Antibody Fv variants against a KTSC domain-containing protein

The target was a KTSC domain-containing protein from Bacteroidota.

Target sequence: MPSTVIAHIDYSPADHTLTIRFVSGMVYQYLDVPEPVYQAFLQFREKGVYLNKFIKGKYRFKKL

Starting Fv, with the heavy chain (HC) and light chain (LC) each numbered sequentially: VH: QVQLVQSGAEVKKPGASVKVSCKASGYTVWRYYMHWVRQAPGQGLEWMGYIYFDDGDTKYHQNFKDRVTMTRDTSISTAYMELSRLRSDDTAVYYCARGFSGFTPLDPMAYWGQGTTVTVSS VL: DIVMSQSPSSLSASVGDRVTITCKSSQSLLHRIYKSNILAWYQQKPGKSPKLLIYWGSYLYSGVPDRFSGSGSGTDFTLTISSLQPEDFATYYCQQFKDGFTFGQGTKLEIK

A model of the two together, with the target as the first chain:
């Protein structure tokens, strides 16, 4: 589904917030994410797999 | 802001039990682990166990598993640690501490309560 | 339990000094997926609760001055204070959280 494709990944070290923008335009902010989890995300080949396996259901989030 | 506020100091006799409370605020408590750590006078930190607020699942360090009970009341965002059959060497400051990220017990302890002094003396 | 051994147990230093504190684990703390060591450093002043300084081996926690740094690999870890300030005199603890939770015995940092 095109709406689940990640367009952009951003991270704020100051407040430990991981921001995911999807191609659909949906934006999710994941809260209290340790920086090494974000760094591993950047290095993981299949970004969608990482998101589903290590981020979703693991951290609180806000849908923007 | 995350805040952990513990119950006040306790003086107990050997053989008694103590129940320390830790009231959490500033976050969605049911998604986080609460740890209990103690520190005897002049000594280091000793991990006792954790409780997951969501389902009440616990893990106790082997040294405490037969004397400690950790519980929580999600309606008032409060965790409890009860230590039974107290001995003089249980005299310590007892801390509650919340993990950094939640959902996983494998987490550094980012937020700490102010500590509760428990004194066990005859 | 993974055993954590700190050295030295105490240390005297002057303001402005570079200070290093070491911590050794009985097993590797490296996480294969996160490529980081599952280790934290805490500062504790007398009568106060511990404060998280460094998490996951080398990541600075929010609000911690950048004169603090964590380094190391596998089983050997170092906390470094690049230029000691008056407020840094405290006891420092390392902690593993890869398998259970174990603190080192602490290193007391005193004014020389």

All structures and changes in binding described here were computed, and none was measured.

1. HC F103L in CDR-H3, together with LC Y59L in CDR-L2, was disfavored by the calculation against the starting design, which served as the baseline. Both replacements traded an aromatic ring for a smaller, branched side chain. Neither design had a reliably modelled pose, so no particular lost contact could be blamed.

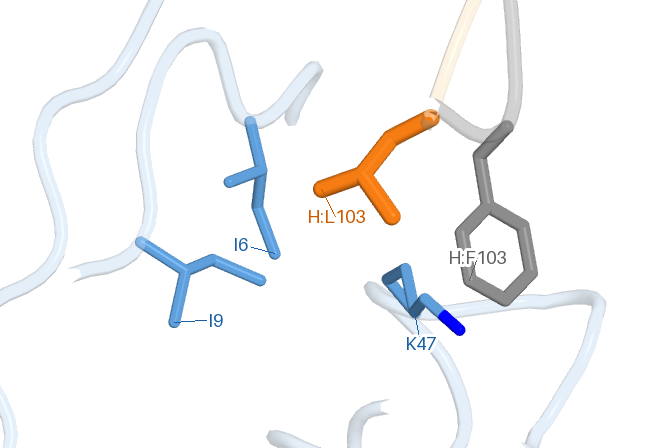
HC F103L near target I6, I9 and K47, with the old binder laid onto the new pose (old side chain gray, new one orange, target residues blue). These views use one predicted model apiece and draw its polar contacts as dashes; some don't hold up in repeat predictions, and the text doesn't count them.

2. On its own, HC F103E was disfavored. It put a negative charge where a hydrophobic ring had been. The position may have preferred the ring, although the binding geometry was uncertain both before and after.

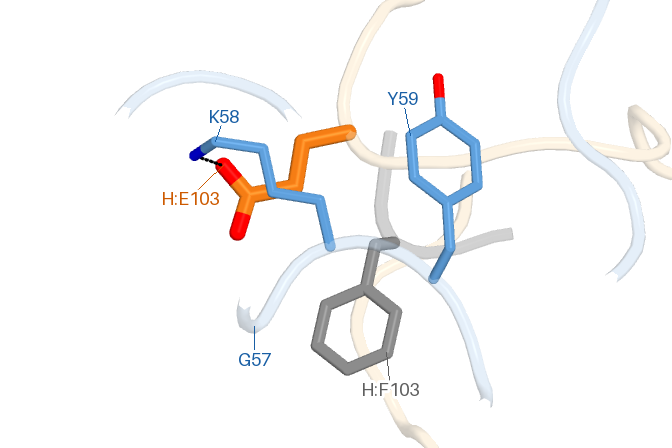
HC F103E with target G57, K58 and Y59.

3. The calculation was essentially indifferent to LC S36A, which removed a hydroxyl from CDR-L1. The baseline serine could not be placed against the target with confidence, while the alanine just grazed target P36. The replacement was not kept.

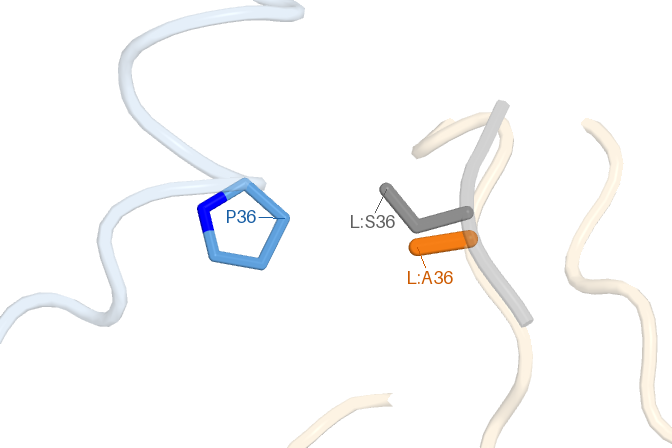
LC S36A beside target P36.

4. Pairing LC Y34L with LC S36A gave a disfavored mutant. Neither version of CDR-L1 had dependable contacts to compare. Since the alanine alone had made little difference, exchanging the tyrosine for leucine was the likelier cause.

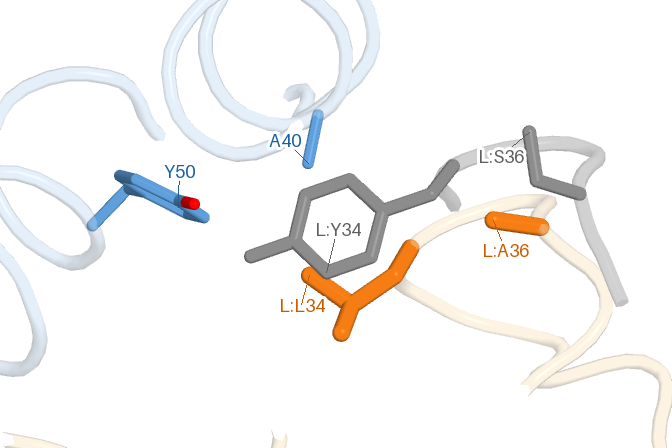
LC Y34L and S36A near target A40 and Y50, with the old binder laid onto the new pose.

5. LC S62L in CDR-L2 was neither favored nor disfavored, and the baseline stayed. Replacing a small polar side chain with a larger hydrophobic one left the pose unresolved, with no predicted benefit from the added surface.

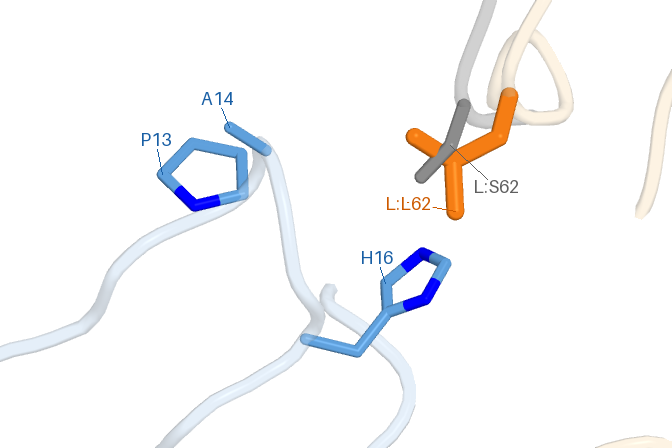
LC S62L with target P13, A14 and H16.

6. The calculation disfavored LC Y34F. This replacement kept the CDR-L1 ring and removed only its hydroxyl, which suggested that the polar tip mattered. The models were too uncertain to identify a partner for it.

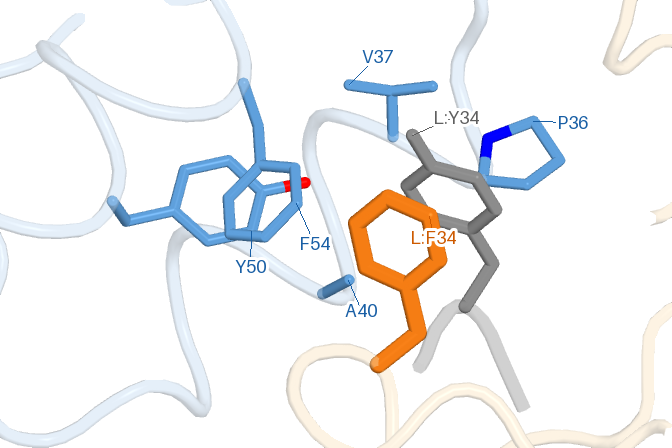
LC Y34F with target P36, V37, A40, Y50 and F54.

7. HC Y32A in CDR-H1 plus LC Y34H in CDR-L1 was disfavored as well. One tyrosine was cut back to a methyl group, and the other became a smaller, more polar ring. Their effects could not be separated, and no trustworthy pose explained the result.

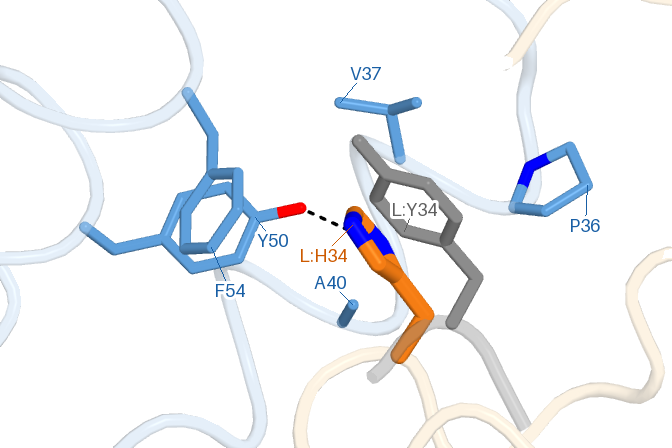
LC Y34H with target P36, V37, A40, Y50 and F54.

8. A mutant carrying HC F103E and LC W56L came out disfavored. Its placement was as doubtful as the baseline's. The glutamate had already been unfavorable alone, so this said little about shrinking the CDR-L2 tryptophan to leucine.

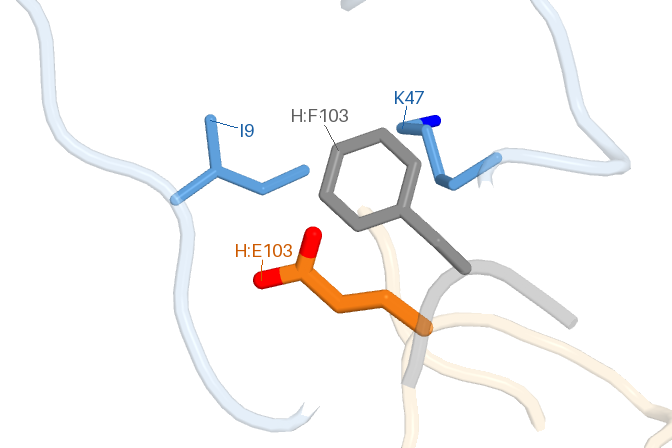
HC F103E near target I9 and K47, with the old binder laid onto the new pose.

9. HC S101R with LC Y61L was disfavored by the calculation. CDR-H3 gained a long, positively charged side chain while CDR-L2 lost an aromatic one. With no settled pose on either side of the comparison, the cost could have come from either or both.

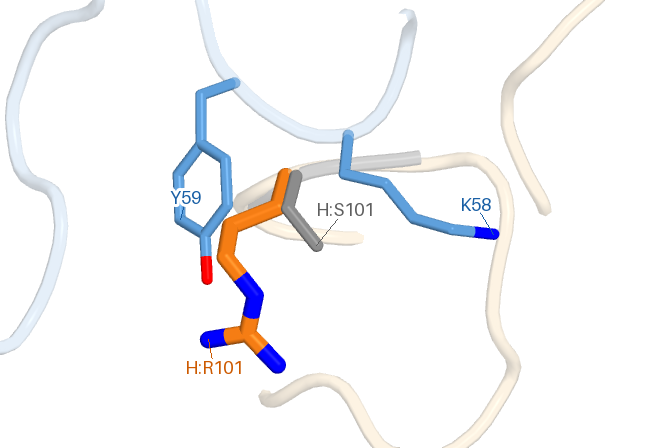
HC S101R near target K58 and Y59, with the old binder laid onto the new pose.

10. Combining HC S101F and HC F103Y was also disfavored. Both added bulk to CDR-H3, one as a new ring and the other as a hydroxyl on an existing ring. Crowding was conceivable, but there were no reliable contacts to support that reading.

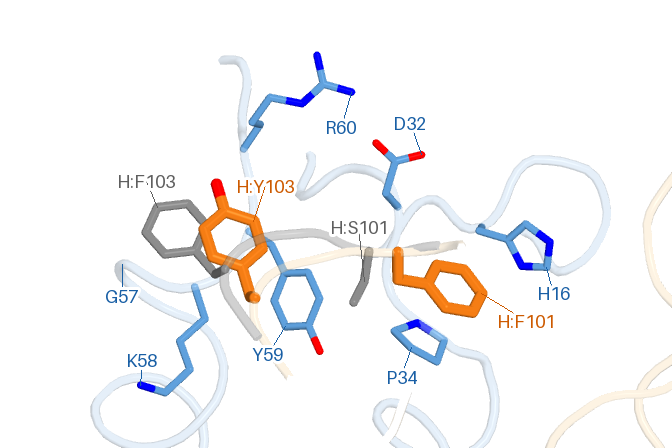
HC S101F and F103Y with target H16, D32, P34, G57, K58, Y59 and R60.

11. HC G102S was strongly favored by the calculation and became the new baseline. With glycine at this CDR-H3 position, the Fv had lacked a well-defined pose. The serine packed against target R60 and hydrogen-bonded to its backbone. Serine offers a hydroxyl in very little volume and allows fewer backbone conformations than glycine, so it may have both anchored and steadied the loop.

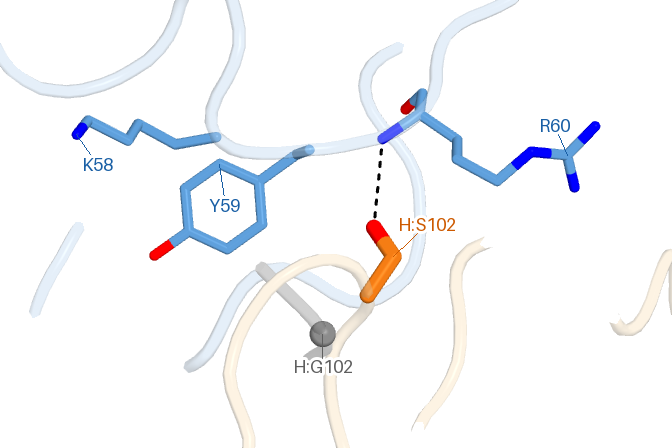
HC G102S with target K58, Y59 and R60.

12. Against that baseline, HC S102D was strongly disfavored. The serine's packing and backbone hydrogen bond at target R60 gave way to a complex that could no longer be modelled confidently. Aspartate might look attractive near an arginine, but the hydrogen bond had been to the main chain. A carboxylate is larger than a hydroxyl, costlier to bury and unable to donate a hydrogen bond, any of which could have spoiled the fit.

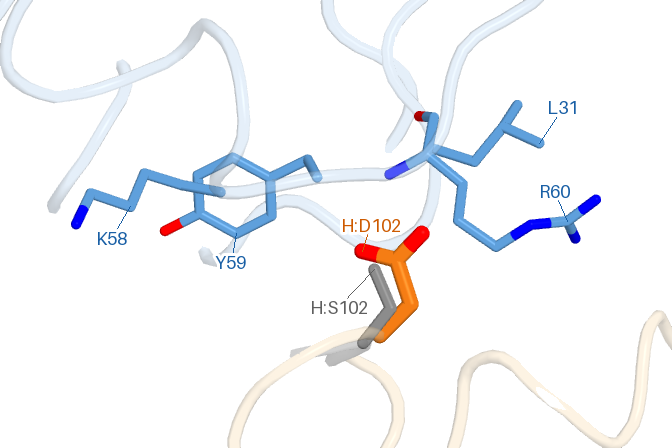
HC S102D near target L31, K58, Y59 and R60, with the mutant laid onto the earlier design's pose.

13. HC L106S with LC S36A was favored, and both were carried forward. HC position 106 in CDR-H3 made no consistent target contact as either leucine or serine. LC position 36 only brushed target P36 before and after, and LC Y34 lost its packing against target A40. These contacts did not explain the gain. The alanine had been neutral earlier, which hinted at an indirect effect of HC L106S, but that comparison came from a different background.

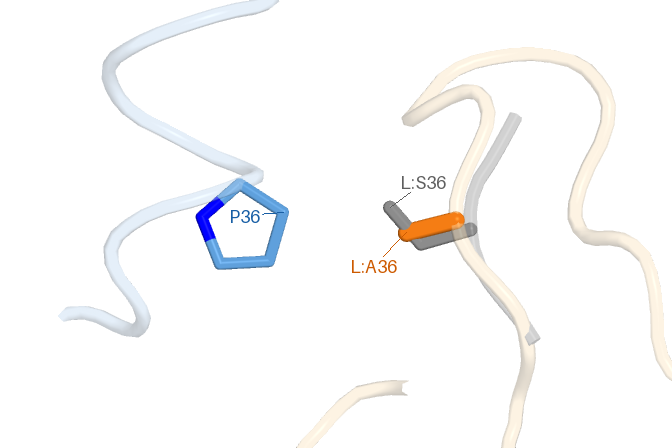
LC S36A next to target P36.

14. The calculation strongly disfavored LC Y59T. The CDR-L2 tyrosine had lain against target E35 and P36 at the start of a helix, whereas the threonine mutant had no dependable pose. Threonine retained a hydroxyl, but it probably lacked the reach and flat surface needed to cover that patch.

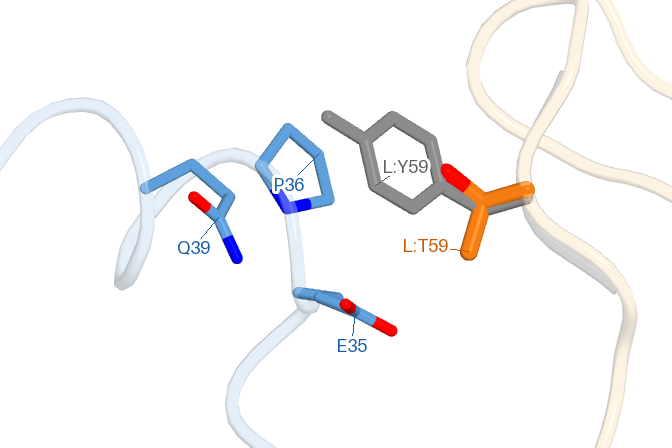
LC Y59T near target E35, P36 and Q39, with the mutant laid onto the earlier design's pose.

15. Together, HC F103Q and LC I33V were strongly disfavored. The phenylalanine had packed across target K58, Y59 and R60. Glutamine packed only against target K58, although it hydrogen-bonded to the backbone of target G57 and K58. HC S102 shifted its hydrogen bond from the backbone of target R60 to that of K58, and both it and HC R31 stopped packing against R60. In CDR-L1, the isoleucine had rested on target F54, while the shorter valine only skimmed target A40, which LC Y34 contacted again. The new hydrogen bonds apparently did not repay the lost packing and the disruption around target R60, though neither replacement could be singled out.

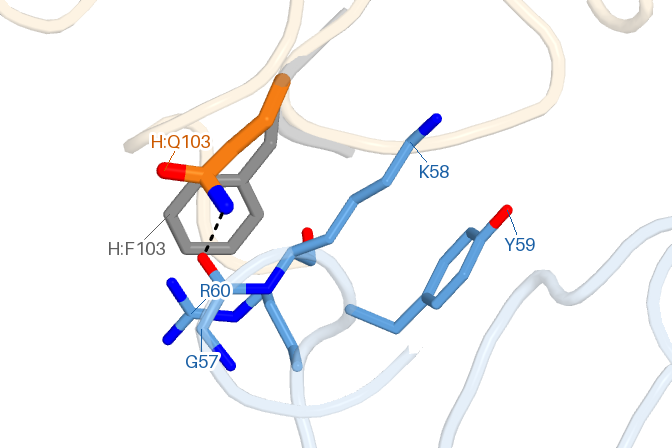
HC F103Q with target G57, K58, Y59 and R60.

16. HC S101R, this time alone, was strongly disfavored. The serine had packed against target D32 and Y59. Arginine kept both contacts, reached target P34 and hydrogen-bonded to target Y59, but a backbone hydrogen bond between HC W30 and target R60 disappeared. The large charged side chain may have strained the surrounding loops despite its extra contacts. A preference for a small residue also fitted the earlier double mutants with arginine or phenylalanine here.

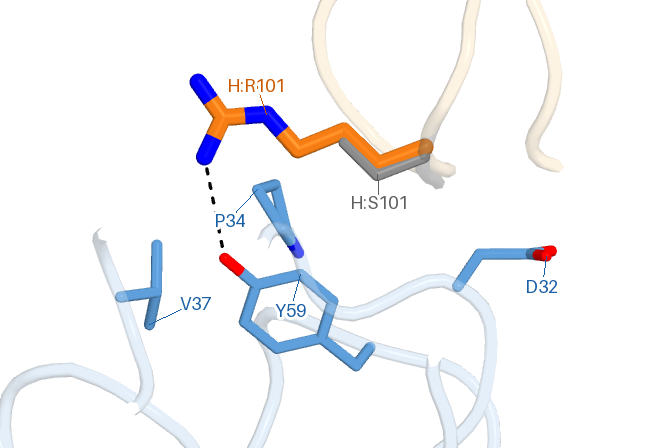
HC S101R with target D32, P34, V37 and Y59.

17. LC N37S plus LC I38Y was favored by the calculation, and the pair was kept. Neither CDR-L1 position made steady contact with the target before or after. Elsewhere, LC Y59 gained packing against target Q39, perhaps because the light-chain loops settled differently. The backbone hydrogen bond between HC W30 and target R60 was lost here too, so its loss alone was unlikely to explain the previous mutant. The benefit could not be assigned to either replacement.

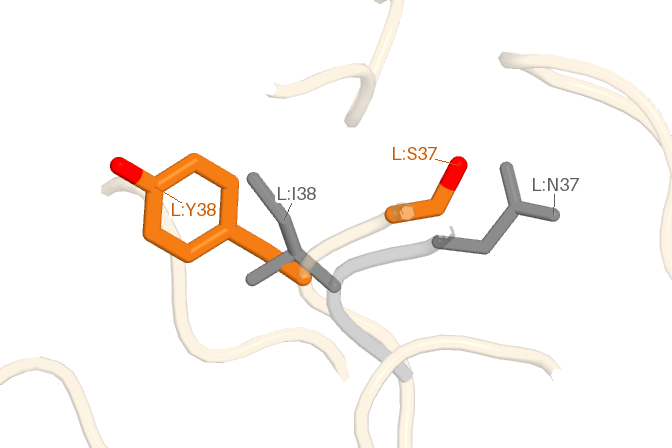
LC N37S and I38Y, with no target residue close enough to be drawn.

The best design overall was mutant 17, which carried HC G102S and L106S together with LC S36A, N37S and I38Y. It was strongly favored over the start, and its interface was predicted with confidence.

Final sequence: VH: QVQLVQSGAEVKKPGASVKVSCKASGYTVWRYYMHWVRQAPGQGLEWMGYIYFDDGDTKYHQNFKDRVTMTRDTSISTAYMELSRLRSDDTAVYYCARGFSSFTPSDPMAYWGQGTTVTVSS VL: DIVMSQSPSSLSASVGDRVTITCKSSQSLLHRIYKASYLAWYQQKPGKSPKLLIYWGSYLYSGVPDRFSGSGSGTDFTLTISSLQPEDFATYYCQQFKDGFTFGQGTKLEIK

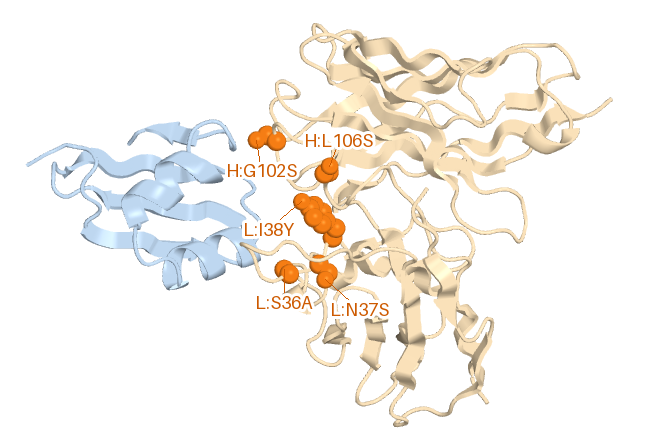
The whole final complex, with the target pale blue, the binder pale orange and the side chains that differ from the start as orange spheres.

The predictions favored a binder that fitted CDR-H3 closely against the target loop from K58 to R60. That meant a small residue at HC 101 beside target Y59, a serine at HC 102 bonded to the backbone of target R60, and a phenylalanine at HC 103 lying across the loop. HC T28, R31 and Y32 also packed around target R60. Nearby, target D32 formed a salt bridge with HC R98 and a hydrogen bond with HC Y32, while HC F100 covered target H16, D32 and P34. These supporting roles came from the final model and were not tested by single replacements.

On the target's helices, the favored design presented mostly aromatic and hydrophobic light-chain residues. Tyrosine had the clearest support at LC 59, against target E35, P36 and Q39, and at LC 34, against target V37 and F54. LC I33 also met target F54, and LC W56 rested on target P36. Framework residue LC Y55 packed against target P34 and hydrogen-bonded to the backbone of target E35, while LC Y61 and S62 extended the interface to target H16 and A14, respectively.

The predictions argued against acidic residues at HC 102 or 103, glycine at HC 102, arginine at HC 101, and trimming the tyrosines at LC 34 or 59. Extra hydrogen bonds did not by themselves improve predicted binding, whereas some loop replacements with little or no target contact were favored when the main contacts stayed in place.